Biochemist: The target is an HTH arsR-type domain-containing protein from Actinomycetes.

Target sequence: MTTTTAPNAPSASAPSATTTTACCGITTPGGLTREQAETNATLLKAVADPVRLRLLSIIRDSEGGEACVCDLTPAVGLAQPTVSHHLKVLTEAGLIEREKRGTWAWFRVVPSRLEDVRSIFA

Starting minibinder sequence: MEFEEIFELDGEYYYLYYLLEKYEQSGDEEEYDEIREQFSDEQWERGIALYERAWQARKAAAHD

This is the structural model for those sequences.
């Protein structure tokens, strides 16, 4: 490797270039970026509802890991339009997927998205 | 009453209530999607809340 290595091999690797290591040494720790924090907050807001937490658990624990809207409605004791509203919030957040089978919609949790929720605080 | 409250707010809320009643009886999610598309987010959120209050009141009355 004798290419002289480009002389601009960055120490950027290097400490100083990267940094945020300005004066206080308190440079930013390696926490979430602003964008990551916003994304995580949006995901947490989607699950931060008692009805939506119940729906997720019921779908996850249903036979085959999926449930029909017709079974979810009685399980949570709310009017069907209310349940469908919450299911849409979860679907738009990517936490569940909807599949139409004939007249009925079926829902299944997206395991990687549930893991995303768990890992926010891992 | 919650139903009269819907009437007093806006004729569109009365129509939405009727459509939600039909959807609840059919359970057809294409009907849900078609209804949802007709209303703004604000109309939808308020209409769903009014429907739910009326539904809970009817359920409580039937439960005794």
């Amino acid at each position: 490797m004798t290419t002289t290595t480009a002389p601009n091999a960055p120490s950027a690797s290097a400490p100083s270039a990267t940094t945020t290591t300005a004066c206080c040494g308190i440079t930013t720790p390696g926490g979430l970026t602003r964008e990551q924090a916003e994304t995580n907050a949006t995901l947490l807001k989607a699950v931060a509802d008692p009805v939506r937490l119940r729906l997720l658990s019921i779908i996850r624990d249903s036979e085959g890991g999926e449930a029909c809207v017709c079974d979810l409605t009685p399980a949570v004791g709310l009017a069907q339009p209310t349940v469908s509203h919450h299911l849409k919030v979860l679907t738009e957040a990517g936490l569940i997927e909807r599949e139409k089978r004939g007249t009925w919609a079926w829902f299944r949790v997206v395991p990687s998205r549930l893991e995303d929720v768990r890992s926010i605080f891992a | 009453m919650e139903f009269e409250e819907i009437f007093e707010l806006d004729g569109e809320y009365y129509y939405l209530y009727y459509l939600l009643e039909k959807y609840e009886q059919s359970g057809d999610e294409e009907e849900y999607d078609e209804i949802r598309e007709q209303f703004s987010d604000e109309q939808w959120e308020r209409g769903i809340a009014l429907y739910e209050r009326a539904w809970q009141a009817r359920k409580a009355a039937a439960h005794d």

Structural biologist: All the structures and binding effects we discuss are computed predictions, not laboratory measurements.

Biochemist: What is your best estimate: does Tyr32His/Ile48Phe in the binder strengthen, weaken or preserve binding?

Structural biologist: It greatly weakens it, by this estimate. In the starting binder, Tyr32 on helix 2 rests against target Ser84 and hydrogen-bonds to the His85 backbone, while Ile48 on helix 3 meets target Pro81 and Thr82. The mutant cannot be placed reliably on the target, so its contacts offer no explanation. The starting sequence remains the parent, meaning the best design so far.

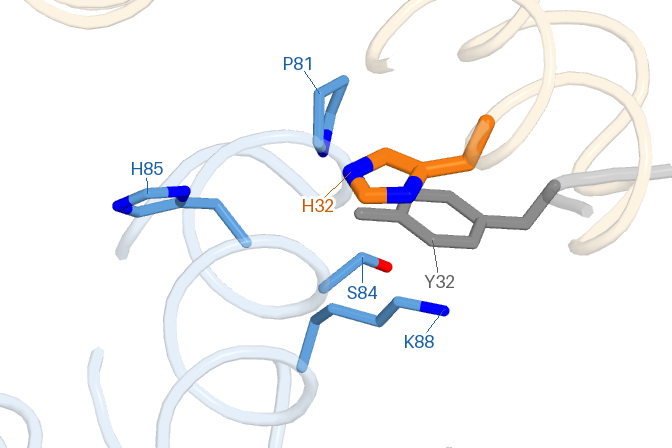
Binder mutation Tyr32His, with the old side chain gray, the new one orange, and target Pro81, Ser84, His85 and Lys88 blue. Each close-up shows one of several predicted models, with close polar atoms joined by dashes; the text follows the consensus of the predictions, so the two can differ.

Biochemist: How would binding shift if the binder took on Tyr23Phe/Glu52Asp?

Structural biologist: It is predicted to weaken. On helix 1, Phe23 still lies against target Gln80 and Pro81 but lacks the hydroxyl that bonds to Gln80 and Ser84. On helix 3, the shorter Asp52 keeps glutamate's hydrogen bond to target Thr82 but loses Leu78 and the Ala79 backbone. Binder Gln56 also releases the backbone of target Gly77. Either mutation could be responsible, and neither is kept.

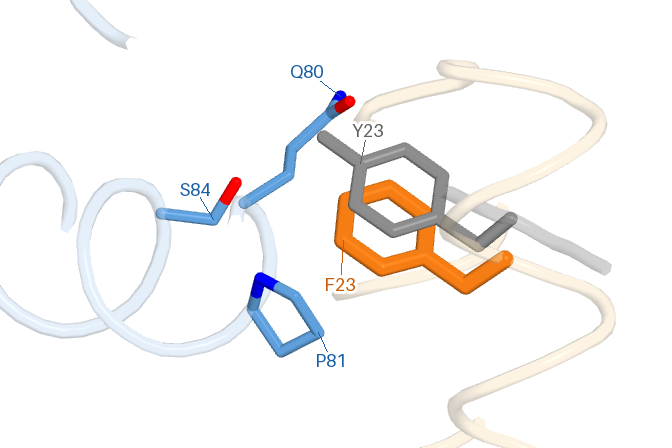
Binder Tyr23Phe beside target Gln80, Pro81 and Ser84.

Biochemist: In short, what is the expected effect of Glu29Met?

Structural biologist: It is expected to enhance binding, and this design becomes the parent. Glu29, on helix 2, touches target Val69 and Ala105 and hydrogen-bonds to Ser84. Methionine settles against Ser84, Arg98 and Ala105, suggesting that a flexible, nonpolar chain suits this patch. Meanwhile, target Gln80 trades its hydrogen bond with binder Tyr23 for one with the backbone of binder Glu24.

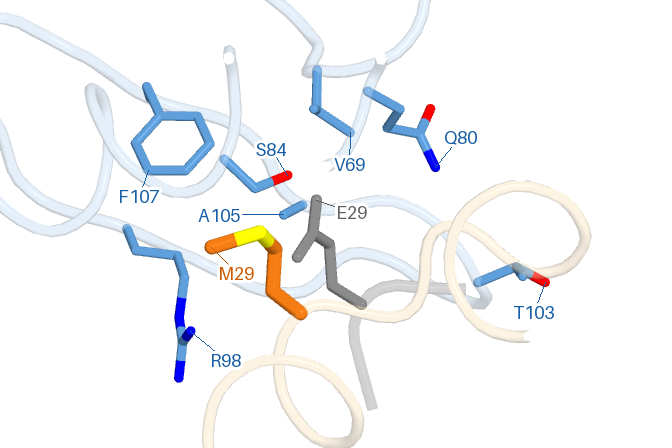
Binder Glu29Met among target residues including Val69, Ser84, Arg98, Ala105 and Phe107.

Biochemist: Suppose Tyr15Arg/Glu24Gln were present. Would this be a poorer binder?

Structural biologist: No, a better one in the prediction, and both helix 1 mutations carry forward. Position 15 has no lasting target contact either way. Gln24 keeps the bond from its own backbone to target Gln80, shifts its packing from Pro81 to Gln80, and adds a hydrogen bond to the Gln80 backbone. An amide can donate hydrogen bonds where a carboxylate cannot, which may help, but the paired mutations prevent assigning credit.

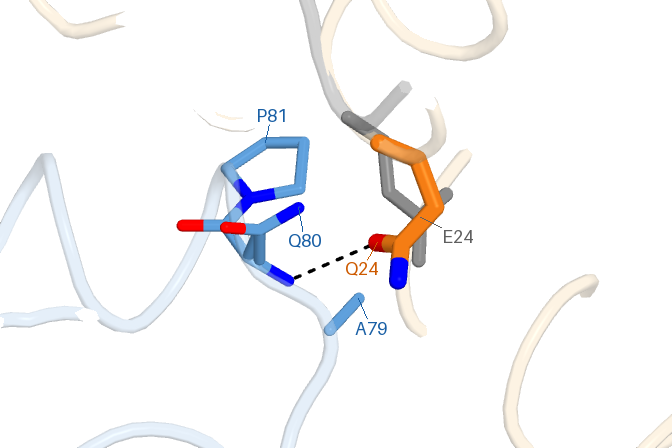
Binder Glu24Gln with target Ala79, Gln80 and Pro81.

Biochemist: True or false: with Gly27Asp/Tyr32Leu, the design no longer binds as well as the parent.

Structural biologist: True, predicted binding is far weaker, so both are dropped. The binder's loop residue Gly27 only grazes the target, whereas Asp27 leans on target Trp104. Leu32 still meets target Ser84 but cannot make tyrosine's bond to the His85 backbone. The cost could come from that loss, from restricting a flexible loop, or both.

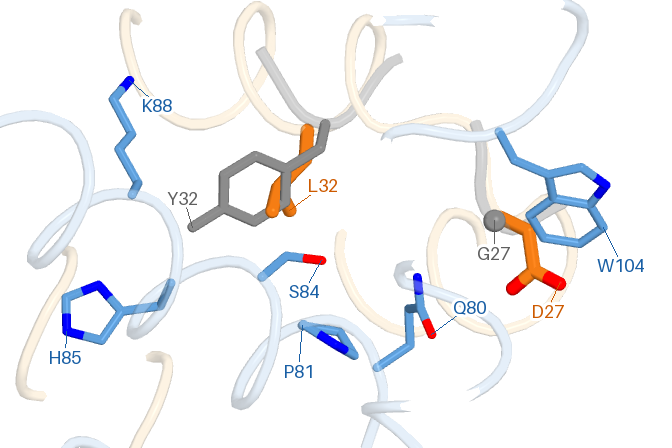
Binder Gly27Asp/Tyr32Leu with target residues including Ser84, His85, Lys88 and Trp104.

Biochemist: Would Glu52His/Gln56Asn leave it binding any differently from the parent?

Structural biologist: Yes, much more weakly as modelled, so the parent stands. Its Glu52 lies along target Leu78 and Ala79, bonding to Thr82 and the Ala79 backbone, while its Gln56 bonds to the backbone of target Gly77. No dependable bound arrangement emerges for the mutant, so I can only infer that these helix 3 bonds need particular side-chain lengths and shapes.

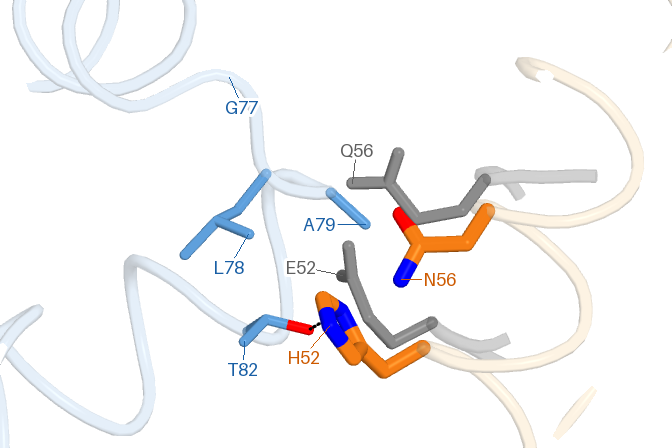
Binder Glu52His/Gln56Asn with target Gly77, Leu78, Ala79 and Thr82.

Biochemist: By your estimate, does Tyr32Asp strengthen, weaken or preserve binding?

Structural biologist: It roughly preserves it, by this estimate, and Tyr32 stays. Aspartate gives up the ring's packing on target Ser84 and the bond to the His85 backbone, but hydrogen-bonds to Ser84 and forms a salt bridge with Lys88. The new polar contacts seem to offset the losses, so a ring is apparently not essential here.

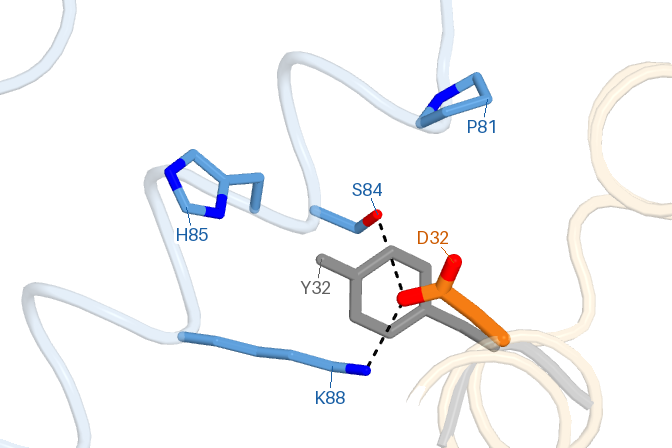
Binder Tyr32Asp beside target Pro81, Ser84, His85 and Lys88.

Biochemist: How would binding shift with Tyr23His?

Structural biologist: It is predicted to strengthen, and His23 joins the parent. Both rings sit against target Gln80, Pro81 and Ser84 and hydrogen-bond to Ser84. Elsewhere, binder Ile48 loses touch with target Thr82. The smaller polar ring may fit more comfortably, but the contacts do not explain the gain.

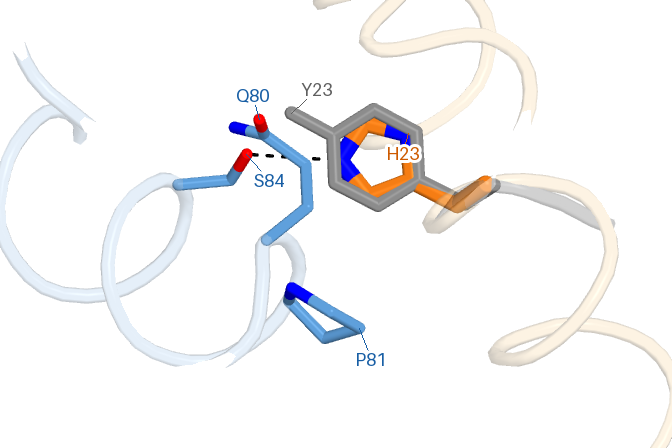
Binder Tyr23His with target Gln80, Pro81 and Ser84, the old binder overlaid on the new pose.

Biochemist: Briefly, what effect should I expect from Tyr51Met?

Structural biologist: It is expected to diminish binding, so Tyr51 is retained. This helix 3 tyrosine spans target Ala79 and Pro81, while methionine reaches only Pro81. A broad, flat ring probably covers those small nonpolar residues better than a narrow chain does.

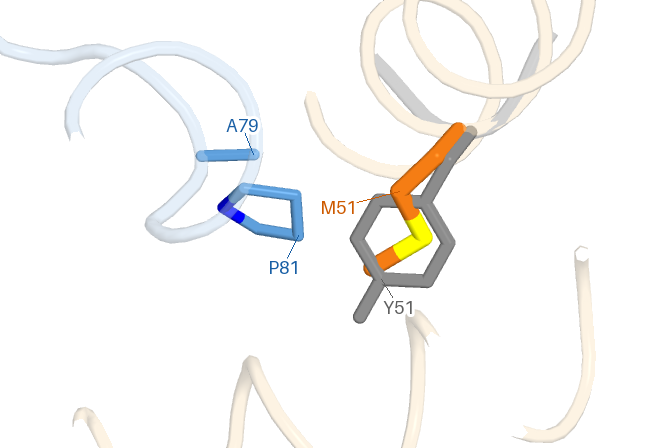
Binder Tyr51Met next to target Ala79 and Pro81.

Biochemist: Suppose it carried Gln24Gly/Gly27His. Would it become a poorer binder?

Structural biologist: Yes, a far poorer one by prediction, and neither is kept. The parent's Gln24 lies across target Ala79, Gln80 and Pro81 and bonds to the Gln80 backbone; glycine merely brushes Pro81. His27 gains packing on target Trp104 and a backbone-to-backbone bond with Ala105, and the backbones of binder Gln25 and Ser26 engage target Gln80. However, binder His23 loses its Gln80 and Pro81 packing and its Ser84 bond. The new contacts apparently cannot replace the old.

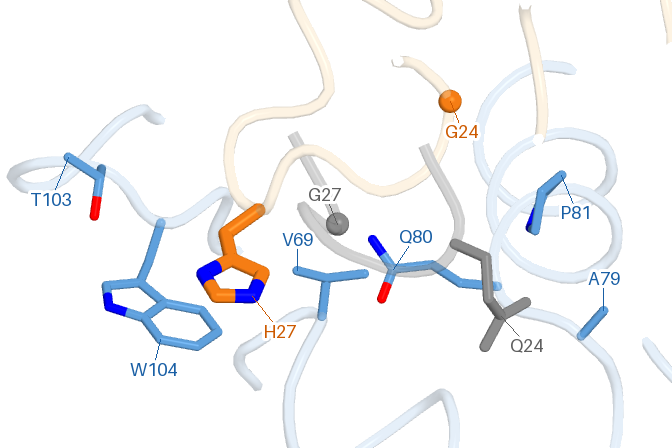
Binder Gln24Gly/Gly27His with target residues including Ala79, Gln80, Pro81 and Trp104.

Biochemist: True or false: Glu30Asp makes it bind less well than the parent.

Structural biologist: False; it is predicted to bind about as well, and Glu30 stays. On helix 2, glutamate both rests against target Lys100 and pairs with its charge. Aspartate loses that packing but forms salt bridges with Arg98 as well as Lys100. Either acid seems to suit this positive patch.

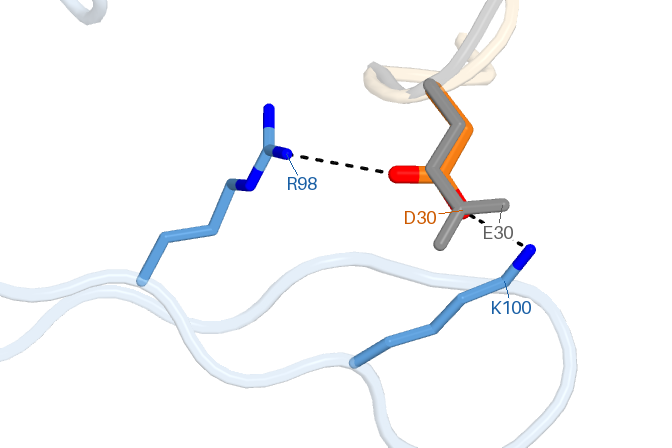
Binder Glu30Asp with target Arg98 and Lys100.

Biochemist: Would Glu45Pro make it bind any differently?

Structural biologist: No, essentially no differently as computed, so it is not adopted. Neither residue holds a steady target contact from this spot in helix 3. Proline often disrupts helices, but seems tolerated here.

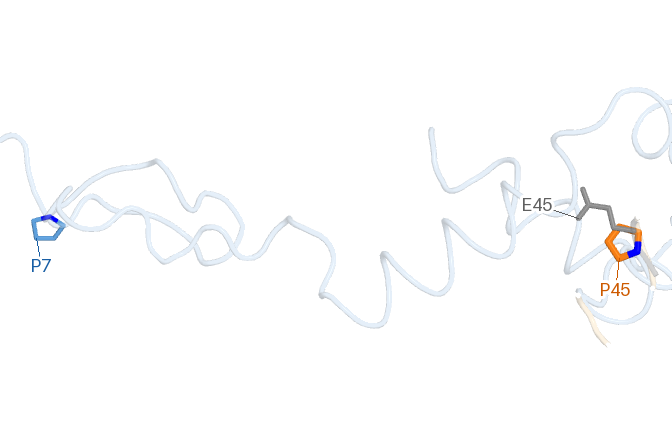
Binder Glu45Pro, drawn with target Pro7.

Biochemist: Would you estimate that His23Phe strengthens, weakens or preserves binding?

Structural biologist: It weakens predicted binding, so His23 remains. Phenylalanine keeps the packing against target Gln80, Pro81 and Ser84 but cannot hydrogen-bond to Ser84. Binder Gln24 gains a bond from its backbone to target Gln80 but leaves Pro81, and binder Met29 leaves target Phe107. Since histidine and tyrosine both bond to Ser84, I infer that this ring benefits from a polar group.

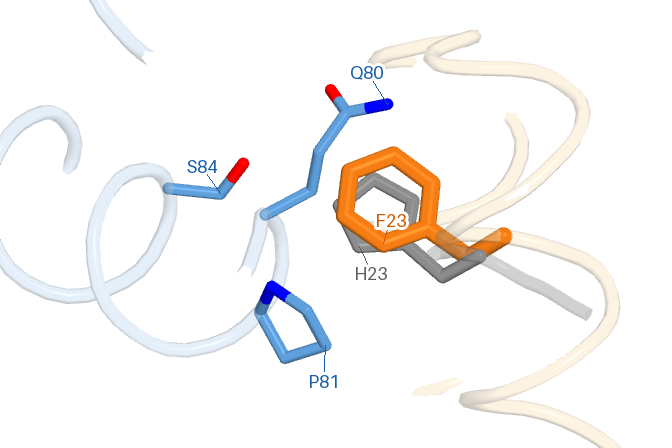
Binder His23Phe beside target Gln80, Pro81 and Ser84.

Biochemist: How would binding respond if the binder took on Tyr32Glu?

Structural biologist: It is predicted to weaken sharply, so tyrosine stays. In this parent, Tyr32 covers target Ser84, His85 and Lys88 and bonds to the His85 backbone. Glutamate instead bonds to Gln80 and Ser84, without the Lys88 salt bridge that aspartate makes. Binder Met29 picks up target Lys100 and Thr103, but binder His23 loses Pro81 and Ser84, and binder Arg36 approaches the like charge of Lys88. The longer acid may pull the interface into a less favorable arrangement.

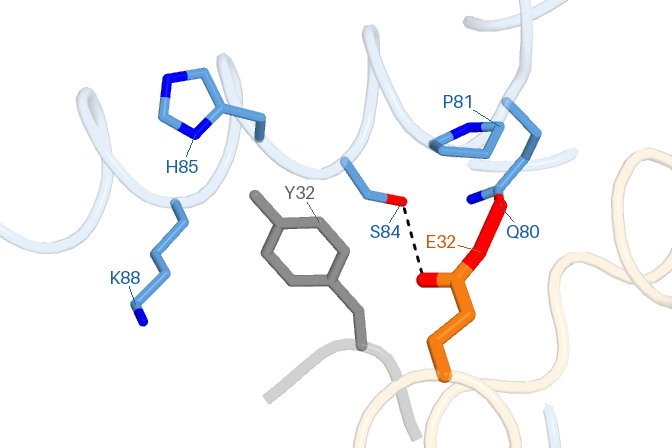
Binder Tyr32Glu with target Gln80, Pro81, Ser84, His85 and Lys88.

Biochemist: What is the expected effect of Met29Tyr?

Structural biologist: It is expected to diminish binding, and Met29 is kept. Methionine now nestles among target Ser84, Arg98, Ala105 and Phe107. Tyrosine retains these, adds Leu87 and Lys88, and hydrogen-bonds to the target backbone. Those richer contacts do not explain the decline, though a rigid ring might be harder to accommodate.

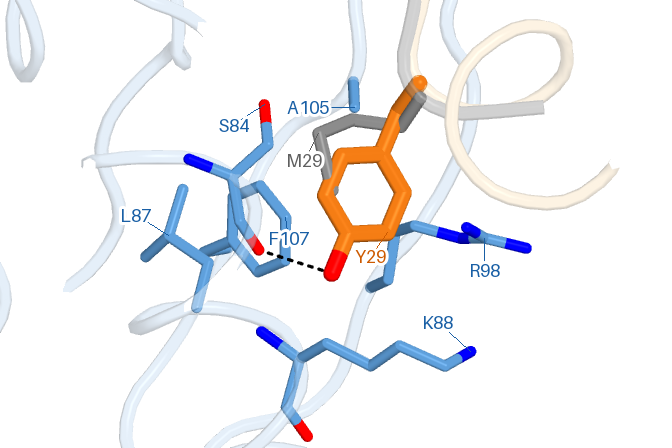
Binder Met29Tyr among target Ser84, Leu87, Lys88, Arg98, Ala105 and Phe107.

Biochemist: Suppose Gln24Leu were present. Would binding be poorer?

Structural biologist: Yes, poorer as modelled, so the parent is unchanged. Leucine touches only target Pro81, losing Ala79, Gln80 and the backbone hydrogen bond. Binder His23 also loses its Gln80 and Pro81 packing and its Ser84 bond, although binder Ile48 and Glu52 gain packing on target Thr82. Glutamine's amide may help seat this part of helix 1.

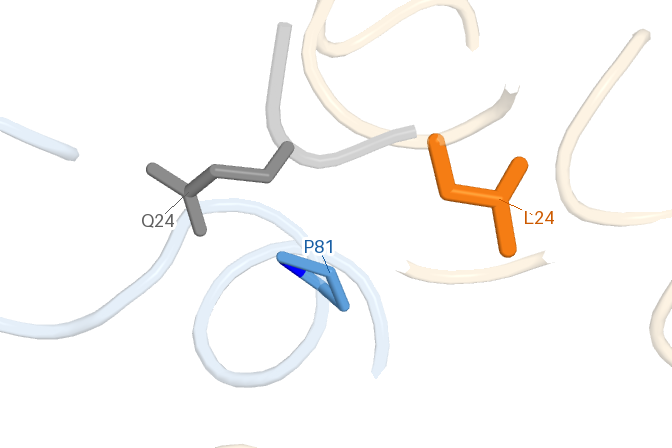
Binder Gln24Leu with target Pro81, the old binder overlaid on the new pose.

Biochemist: True or false: with Leu20Ala, it no longer binds as well as the parent.

Structural biologist: True, it is predicted to bind far less well, and Leu20 stays. This helix 1 leucine rests on target Pro81. With alanine, the binder shifts: Ala20 meets target Gln80 and Pro81, and binder Leu16 and Tyr17 move onto that patch. Binder His23 leaves it for target Leu87, and binder Gln24 loses target Ala79. Leucine's bulk probably keeps the helix in register.

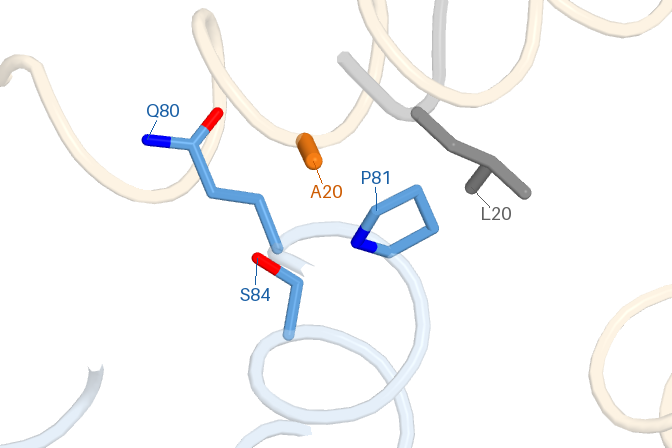
Binder Leu20Ala with target Gln80, Pro81 and Ser84, the old binder overlaid on the new pose.

Biochemist: Would Gln24Thr leave it binding any differently from the parent?

Structural biologist: Yes, more weakly by prediction, so Gln24 remains. Threonine touches target Gln80 but loses Ala79, Pro81 and the bond to the Gln80 backbone. Polarity alone seems insufficient without glutamine's reach.

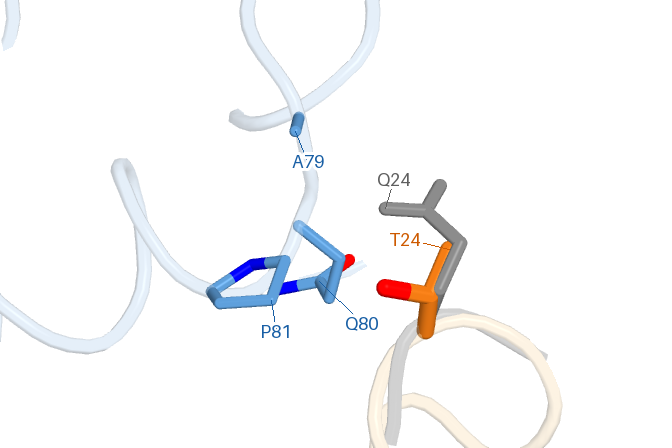
Binder Gln24Thr beside target Ala79, Gln80 and Pro81.

Biochemist: Which design comes out best overall?

Structural biologist: The one carrying Tyr15Arg/Tyr23His/Glu24Gln/Glu29Met. It is predicted to bind far better than the starting binder, with a confidently modelled interface.

Its sequence: MEFEEIFELDGEYYRLYYLLEKHQQSGDMEEYDEIREQFSDEQWERGIALYERAWQARKAAAHD

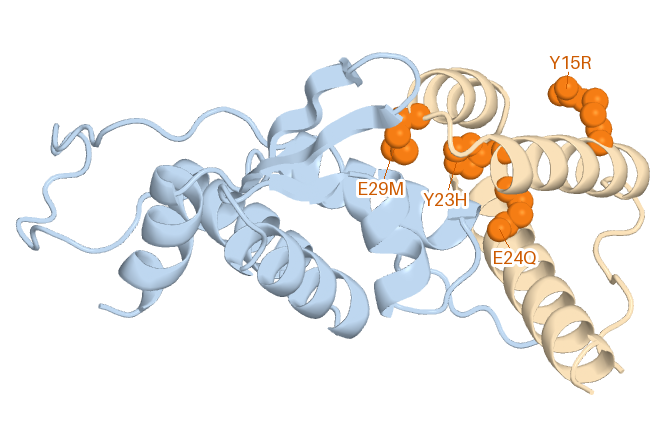
The whole final complex, with the target pale blue, the binder pale orange, and side chains that differ from the start as orange spheres.

Biochemist: So what does this target want from a binder?

Structural biologist: The predictions favor packing around target Pro81, edged with well-placed hydrogen bonds. On binder helix 1, that means bulky, nonpolar Leu20, a polar ring at 23, preferably histidine, bonding to target Ser84, and the long amide of Gln24 reaching the target's Gln80 backbone.

On helix 2, they favor flexible Met29 against target Ala105 and Phe107, with acids facing the target's positive charges: glutamate or aspartate at 30 for Lys100, and Asp33 for Lys88 and Arg98. Binder position 32 suits tyrosine, with aspartate comparable in an earlier parent.

On helix 3, Ile48, aromatic Tyr51 and Trp55 cover the target between Gly77 and Pro81, while Glu52 and Gln56 bond to its backbone. Binder Asp33 and Trp55 are never varied, and positions 48, 52 and 56 change only in paired mutations, so their individual needs are less certain.

The predictions argue against alanine at binder position 20, phenylalanine at 23, leucine or threonine at 24, tyrosine at 29, glutamate at 32 and methionine at 51. Replacing Gly27 also looks risky, though it never changes alone. Above all, they disfavor gaining new contacts at the cost of unseating binder His23 and Gln24.